The target was the ribonuclease VapC from Cyanobacteriota. Its binding site was a largely helical surface, with nonpolar side chains bordered by charged residues and loops.

Target sequence: MTTAFRCVVDASVAIKQFIRDPLSEKTIELFALLVEPETEFLVPDLFYIEMANILWKYLRAGQLTARQVQEALTFLEGYPLWVFSTVPLMREAVNLGIAYNLTAYDGSYVALAKRLDAPLLTLDRKLFEALATSSLAVFWFDDFPIP

Starting minibinder, 75 residues: GIPGETAEERSRRDAEEMLPLAEPYIESLEEEIEELEAANEEEASDQNEFLIDNYKELTPLYKKLRDKVLAVLER

Modelled complex:
């Protein structure tokens, strides 16, 4: 069964596929949808350096080996994600940061989701709570049903 | 996107791109589990046990992902 599905994912969700976590299976299941017709995952280009930084932190903590960090980076490079430049997002990211007390980094994910009319999936509690009173489609990934 | 590409053609192209990612990743996880188990036999380590357990939990999940990718390619 194929259903059209678009989402913005952030690094807090995506990292779960490379580490042991209660949500690892759900996250891998989510990314497996990339091969489904009419499925699009959207990210601002800063997503990649955020993922690299998180993986490096796991390496420093001894929770991943250097080998598996390199393999995860290779996997991320190959995913068929829709990648958006942050240049056309930066003004709205700042406006959202002012409105909701976000960093410009978090604001860029929200700006992209708003611009493309797609839900943002997150496991960043501060981001989720900051947008709780808004009309923006920001979802706590643990509660989000896989389509 | 490729002009004129259908959703089904895109799905197949995505699967063709993802299969060579999934298969080496699974192989790498399995190989590193073996290496860590051998190191752990030589000198037991809580860190090695932690890594082994982590990678053993992930490996079957990626095998499921690979199987989904293969199913698309078999259409």
């Amino acid at each position: 069964m194929t259903t059209a599905f678009r989402c913005v994912v952030d690094a807090s969700v995506a990292i779960k596929q490379f580490i042991r976590d209660p949500l690892s299976e759900k996250t891998i299941e989510l990314f497996a949808l990339l091969v489904e017709p009419e499925t699009e995952f959207l990210v601002p280009d800063l997503f990649y350096i955020e993922m690299a930084n998180i993986l490096w932190k796991y390496l420093r903590a001894g929770q991943l080996t250097a080998r598996q960090v390199q393999e995860a980076l290779t996997f991320l490079e190959g995913y068929p994600l829709w990648v958006f430049s942050t240049v056309p997002l930066m003004r709205e990211a700042v406006n959202l940061g002012i409105a909701y007390n976000l960093t410009a980094y978090d604001g860029s994910y929200v700006a992209l989701a708003k611009r493309l009319d797609a839900p943002l999936l997150t496991l960043d509690r501060k981001l989720f709570e900051a947008l709780a009173t808004s009309s923006l489609a920001v979802f706590w990934f643990d509660d989000f049903p896989i389509p | 996107g490729i002009p004129g590409e259908t959703a089904e053609e895109r799905s197949r192209r995505d699967a063709e791109e993802m299969l060579p990612l999934a298969e080496p990743y699974i192989e790498s996880l399995e190989e590193e589990i073996e290496e860590l188990e051998a190191a752990n036999e030589e000198e037991a380590s809580d860190q090695n046990e932690f890594l082994i357990d982590n990678y053993k939990e992930l490996t079957p999940l990626y095998k499921k992902l690979r199987d989904k990718v293969l199913a698309v390619l078999e259409r």

All structures and binding outcomes here were predicted by computation, not measured. Each mutant was made from the best design so far, called the template, and compared with it. Replaced residues belong to the binder, and the partners they touch belong to the target.

The first mutant changed Ala15 to Ile in helix 1 and Leu61 to Trp in helix 2. The alanine had rested on target Val35, the leucine on Ser24, Glu25 and Ile28. The binding outlook was likely negative, strongly so. No reliable placement of the binder emerged, perhaps because one or both larger side chains crowded the interface.

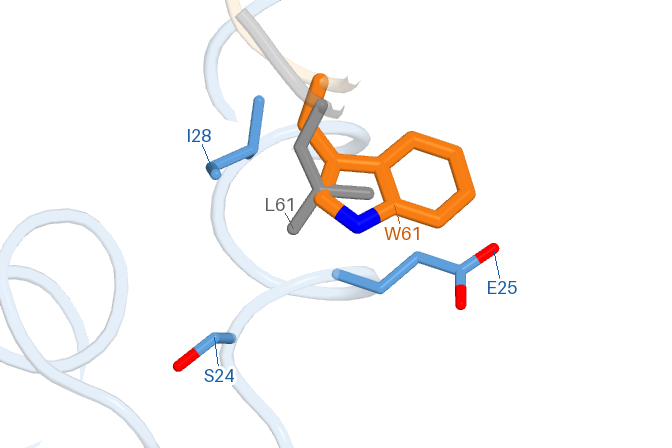
Leu61 to Trp beside target Ser24, Glu25 and Ile28, with the old side chain gray, the new one orange and target residues blue. These views use one predicted model apiece and draw its polar contacts as dashes; the description keeps to bonds found in a majority of the models.

The second mutant combined Glu32 to Gln, Asn54 to Leu and Leu65 to Phe. Glu32 had hydrogen-bonded to target Thr65 and Gln68, Asn54 had touched Arg20, and Leu65 had lain against Ile28 and Ala32. Of the two designs, the better predicted binder was the mutant, which became the template. Gln32 kept the hydrogen bonds, Leu54 added target Ile19, and Phe65 added Phe31 and Phe75. Broader nonpolar burial probably helped, though no replacement was tested alone.

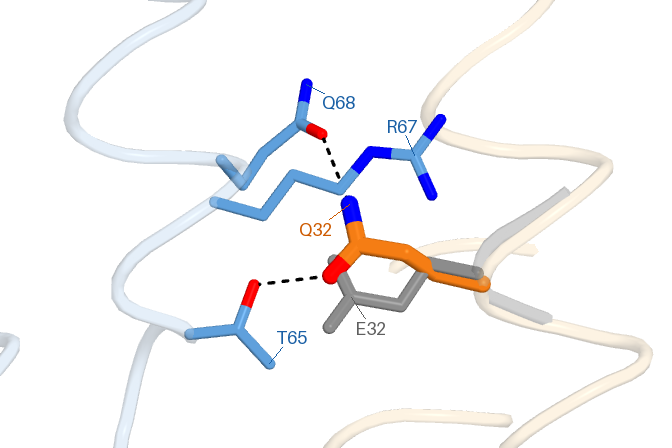
Glu32 to Gln beside target Thr65, Arg67 and Gln68.

Next came Tyr55 to Glu and Lys64 to Tyr, both in helix 2. Tyr55 had hydrogen-bonded to target Thr65, and Lys64 had formed a salt bridge with Glu29. The pair weakened predicted affinity. Glu55 bonded to target Gln68 instead, while Tyr64 merely leaned on Glu29. Losing the charge pair or burying a carboxylate may have been costly.

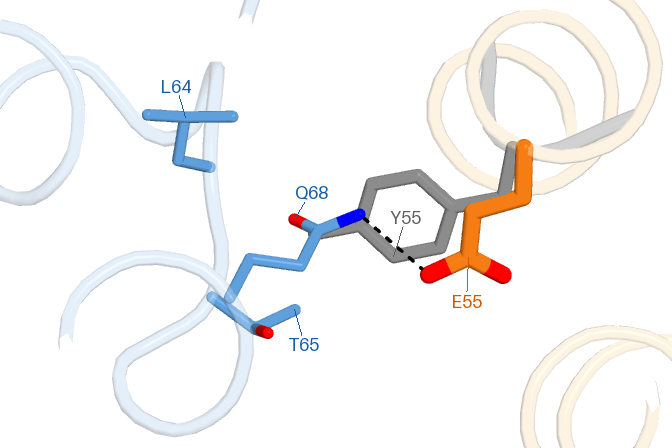
Tyr55 to Glu beside target Leu64, Thr65 and Gln68.

Gln32 to Asn accompanied Tyr62 to Asp. Gln32 had bonded to target Thr65 and Gln68, while Tyr62 had bonded to the Gln17 backbone and covered Ile28 and Phe75. Carrying both, the binder was greatly impaired in modelled binding. Asn32 retained its hydrogen bonds, but Asp62 only grazed Ile28, suggesting that the missing tyrosine mattered more.

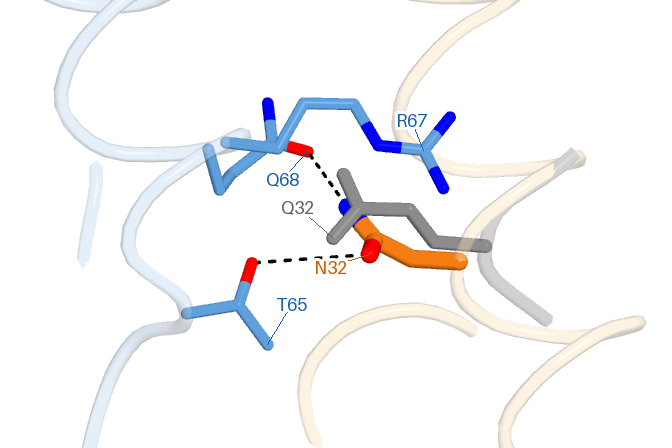
Gln32 to Asn beside target Thr65, Arg67 and Gln68.

The fifth mutant changed Asp53 to Glu, Glu57 to Trp and Phe65 to Asp. Asp53 had brushed target Arg20, Glu57 had salt-bridged to it, and Phe65 had sat among Ile28, Phe31, Ala32 and Phe75. The complex was predicted to hold far less tightly than the template's. It had no dependable structure, but a charge facing that nonpolar patch was a plausible cause.

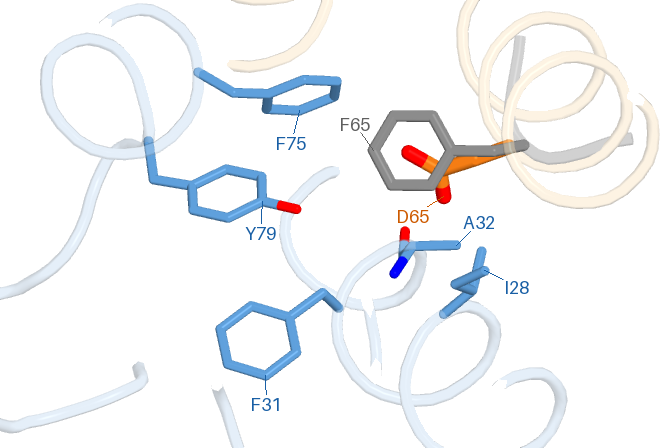
Phe65 to Asp, overlaid on the template's pose, with target Ile28, Phe31, Ala32, Phe75 and Tyr79.

Ser11 to Asn was paired with Leu51 to Phe. The serine had bonded to the backbone of target Val35, and the leucine had lain along the loop from Gln63 to Thr65. The computed outlook for binding was strongly negative. Both new residues kept those partners, and although binder Ala7 and Tyr25 lost contacts, the size of the decline remained unexplained.

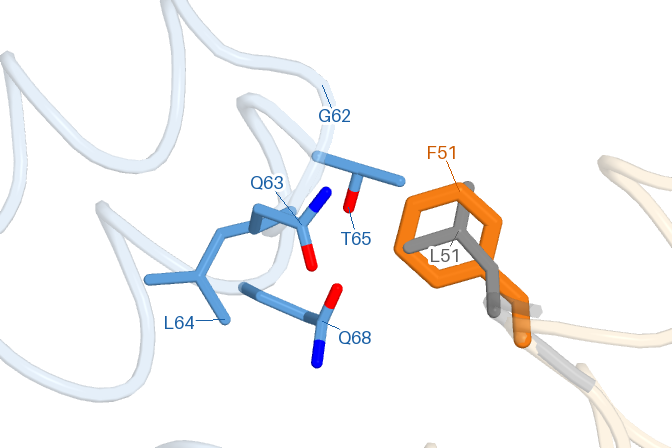
Leu51 to Phe beside target Gln63, Leu64 and Thr65.

The seventh mutant carried Leu21 to Val, Tyr25 to Trp and Lys64 to Arg. Leu21 had touched target Phe75 and Gly78, Tyr25 had spanned Phe18, Gln68, Glu71, Ala72 and Phe75, and Lys64 had paired with Glu29. Between template and mutant, the better expected binder was the template. Val21 lost Gly78, Trp25 kept its neighbors, and Arg64 switched to target Glu25. The altered side-chain sizes may have shifted how helix 1 sat.

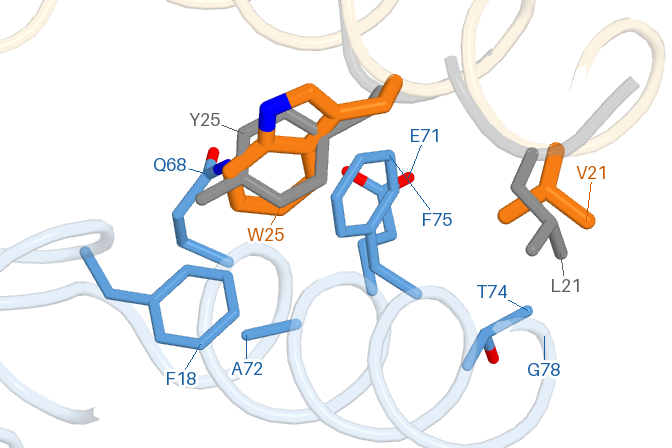
Tyr25 to Trp and Leu21 to Val among target Phe18, Glu71, Phe75 and Gly78.

Asp14 to Arg and Pro24 to Leu followed, both in helix 1. Asp14 had touched target Pro80, and Pro24 had scarcely reached Glu71. These replacements improved predicted affinity, and the mutant became the template. Arg14 hydrogen-bonded to the backbone of target Leu34, Glu36 and Thr39, while binder Arg10 engaged Pro37. Arginine's long reach and hydrogen-bond donors probably suited the exposed carbonyls. Leu24 still made little contact, but removing proline may have steadied the helix.

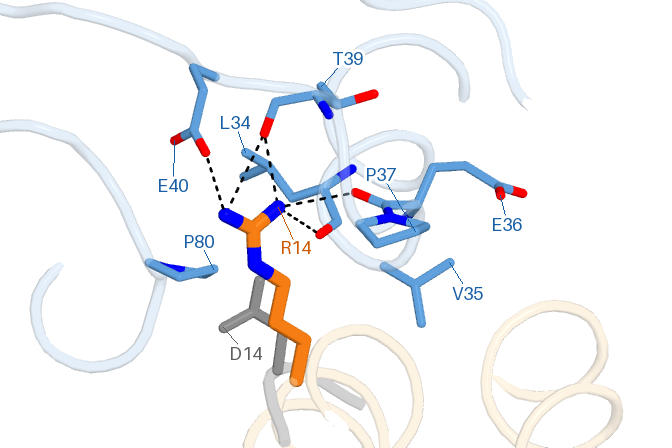
Asp14 to Arg beside target Leu34, Val35, Glu36, Thr39 and Pro80.

The ninth mutant changed Ala7 to Gly, Arg14 to His and Tyr25 to Trp. Ala7 had touched target Pro37, Arg14 had made its backbone bonds, and Tyr25 had spanned Phe18, Phe75 and their neighbors. With these, the binder was severely impaired in predicted binding. Gly7 hardly met Pro37, His14 bonded only to Leu34, and Trp25 lost Phe75. Each loss could have loosened helix 1.

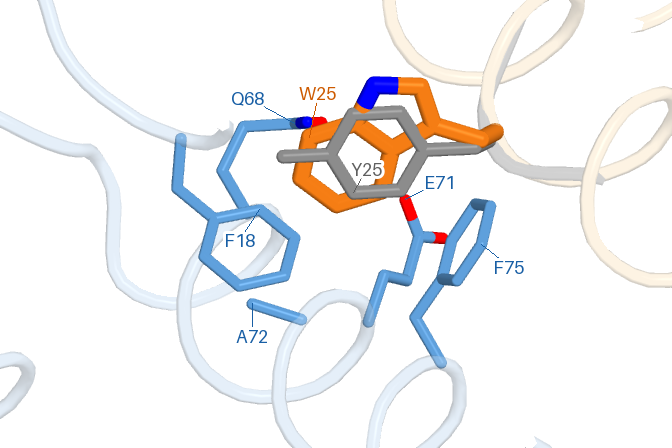
Tyr25 to Trp among target Phe18, Gln68, Glu71, Ala72 and Phe75.

Leu21 to Val was then combined with Phe50 to Tyr and Leu61 to Met. Leu21 had contacted target Thr74, Phe75 and Gly78, Phe50 had met Arg20 and Gln63, and Leu61 had met Glu25 and Ile28. The modelled complex held about as tightly as the template's, and the template was kept. Val21 lost Gly78, Tyr50 kept its partners, and Met61 added Ser24. These conservative replacements apparently preserved most of the packing.

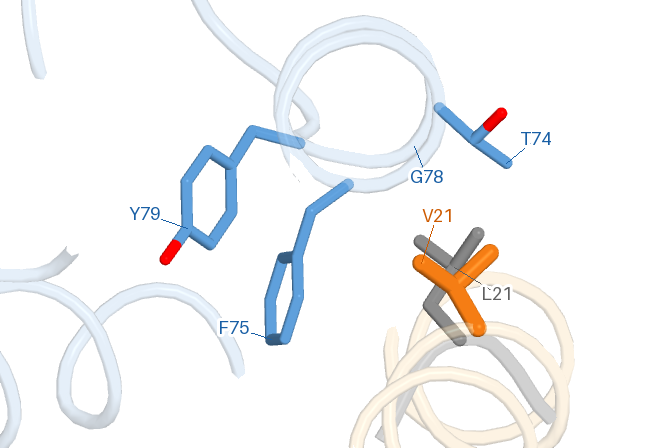
Leu21 to Val beside target Thr74, Phe75, Gly78 and Tyr79.

Another mutant joined Ala15 to Phe with Leu21 to Val. Ala15 had only skimmed target Val35, while Leu21 had covered Thr74, Phe75 and Gly78. The binding outlook was likely negative, by a wide margin. Phe15 pressed on Leu34 and Val35, Val21 again lost Gly78, and binder Ala7 and Arg10 left Pro37. Since Val21 had been tolerated in the preceding mutant, the ring at position 15 was the likelier cause, perhaps by displacing the helix.

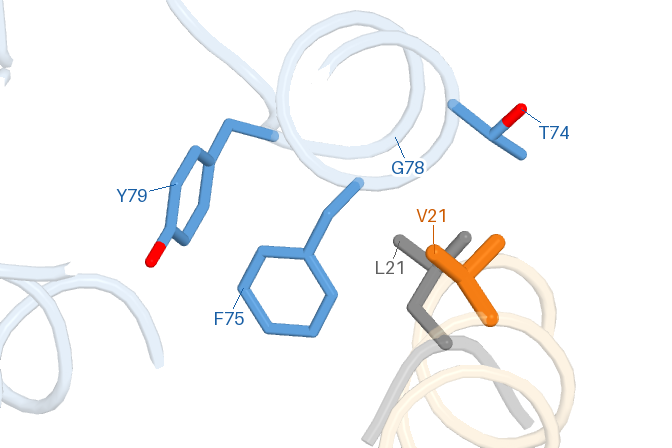
Leu21 to Val near target Thr74, Phe75, Gly78 and Tyr79.

The twelfth mutant carried Arg10 to Met and Leu29 to His. Arg10 had bonded to the backbone of target Pro37, and Leu29 had rested on Gln68. Together the replacements lowered computed affinity. Met10 still touched Pro37 but lacked a side-chain donor, and His29 found no lasting partner. Either loss could have contributed.

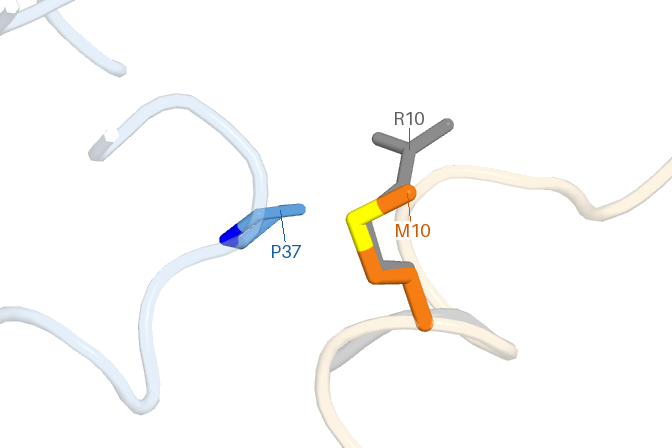
Arg10 to Met beside target Pro37.

Leu21 to Ile and Leu29 to Asp altered the leucines lying against target Phe75 and Gln68, respectively. Of mutant and template, the template was predicted to bind better. Ile21 retained all the leucine's partners, whereas Asp29 left Gln68 and sat near target Glu71. Repulsion between the carboxylates was a likely reason.

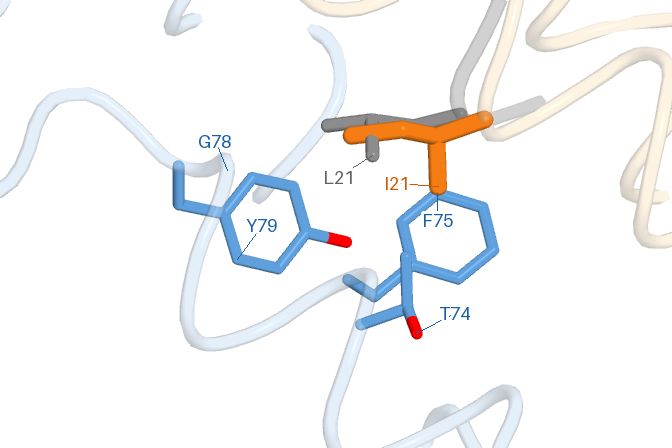
Leu21 to Ile beside target Thr74, Phe75, Gly78 and Tyr79.

The fourteenth mutant changed Gly1 to Leu, Arg14 to Gln and Leu51 to Tyr. Gly1 had lacked a stable partner, Arg14 had gripped the target backbone, and Leu51 had lined Gln63 to Thr65. The combination weakened expected affinity. Leu1 stayed free, Tyr51 added a backbone bond to target Gly62, and Gln14 retained only Pro80. Losing arginine's hydrogen bonds probably outweighed the new one.

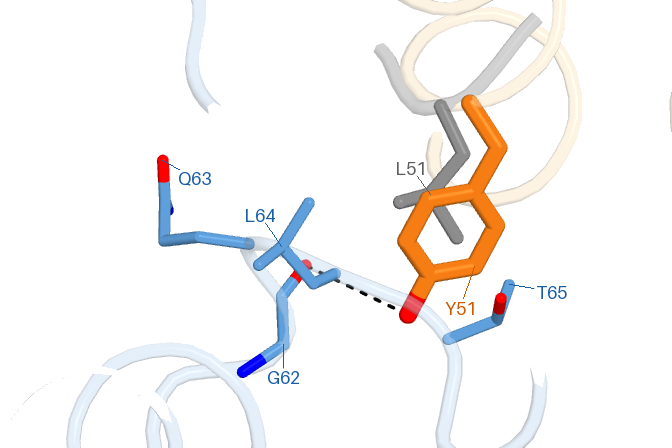
Leu51 to Tyr beside target Gly62, Gln63, Leu64 and Thr65.

Met18 to Leu came with Leu61 to Arg. Met18 had touched target Leu34, Val35 and Pro80, and Leu61 had touched Glu25 and Ile28. Carrying both, the binder was essentially unchanged in predicted binding, and the template stayed. Leu18 traded Pro80 for Tyr79, while Arg61 kept its partners and bonded to Ser24. Arginine's aliphatic stem seemingly stood in for leucine.

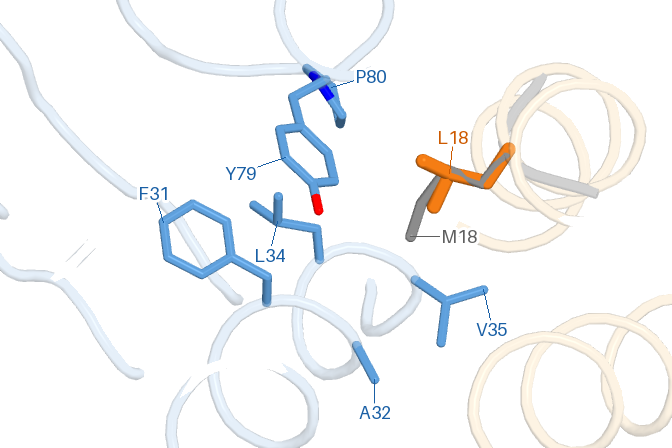
Met18 to Leu among target Leu34, Val35, Tyr79 and Pro80.

The sixteenth mutant combined Tyr55 to Gly and Lys68 to Arg. Tyr55 had bonded to target Thr65, and Lys68 had touched Ala32 and salt-bridged to Glu36. The complex was expected to hold about as tightly as the template's, so neither replacement was adopted. Arg68 preserved the salt bridge, while Gly55 made no persistent contact. The tyrosine thus appeared less important than its contacts had suggested.

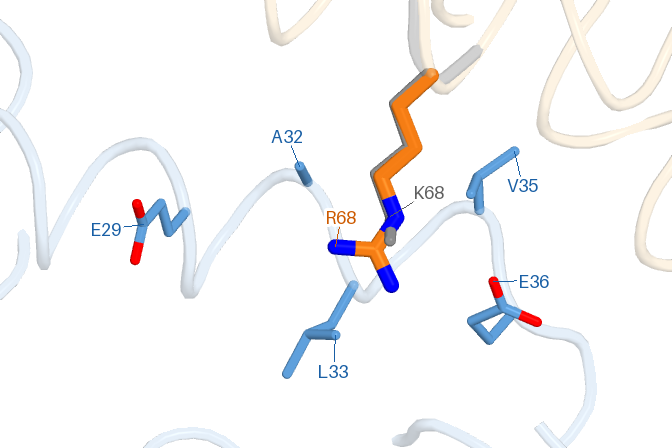
Lys68 to Arg beside target Ala32, Val35 and Glu36.

The best design overall was the eighth mutant, predicted to bind far better than the start and with a confidently modelled interface. It carried Asp14 to Arg, Pro24 to Leu, Glu32 to Gln, Asn54 to Leu and Leu65 to Phe.

Final sequence: GIPGETAEERSRRRAEEMLPLAELYIESLEEQIEELEAANEEEASDQNEFLIDLYKELTPLYKKFRDKVLAVLER

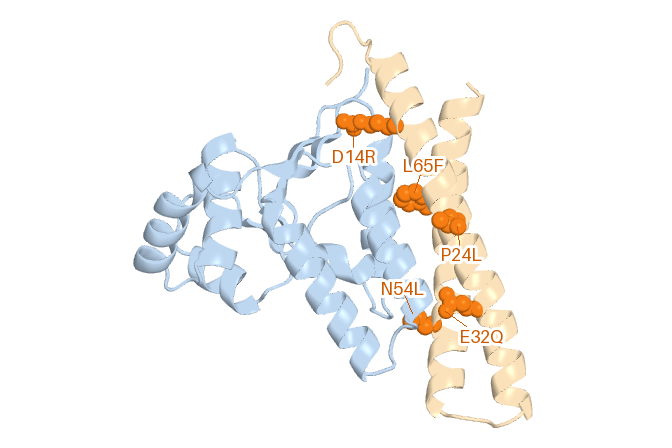
The final complex, with the target pale blue, the binder pale orange and side chains differing from the start as orange spheres.

Although replacements always came in groups, the predictions favored a recognizable arrangement. Aromatic binder residues at 25, 62 and 65 surrounded target Phe75, supported by aliphatic residues at 18, 21, 29 and 54. Arginines at binder positions 10 and 14 donated hydrogen bonds to the target backbone from Leu34 to Thr39, and Gln32 engaged target Thr65 and Gln68. Charged residues paired with target Arg20, Glu29, Glu36 and Arg67 around this core.

Binder positions 18, 21, 50, 55, 61 and 68 tolerated some variation. The predictions disfavored mutants with aspartate at 29, 62 or 65, shorter replacements for Arg10 or Arg14, or larger side chains at 15, 25 or 51.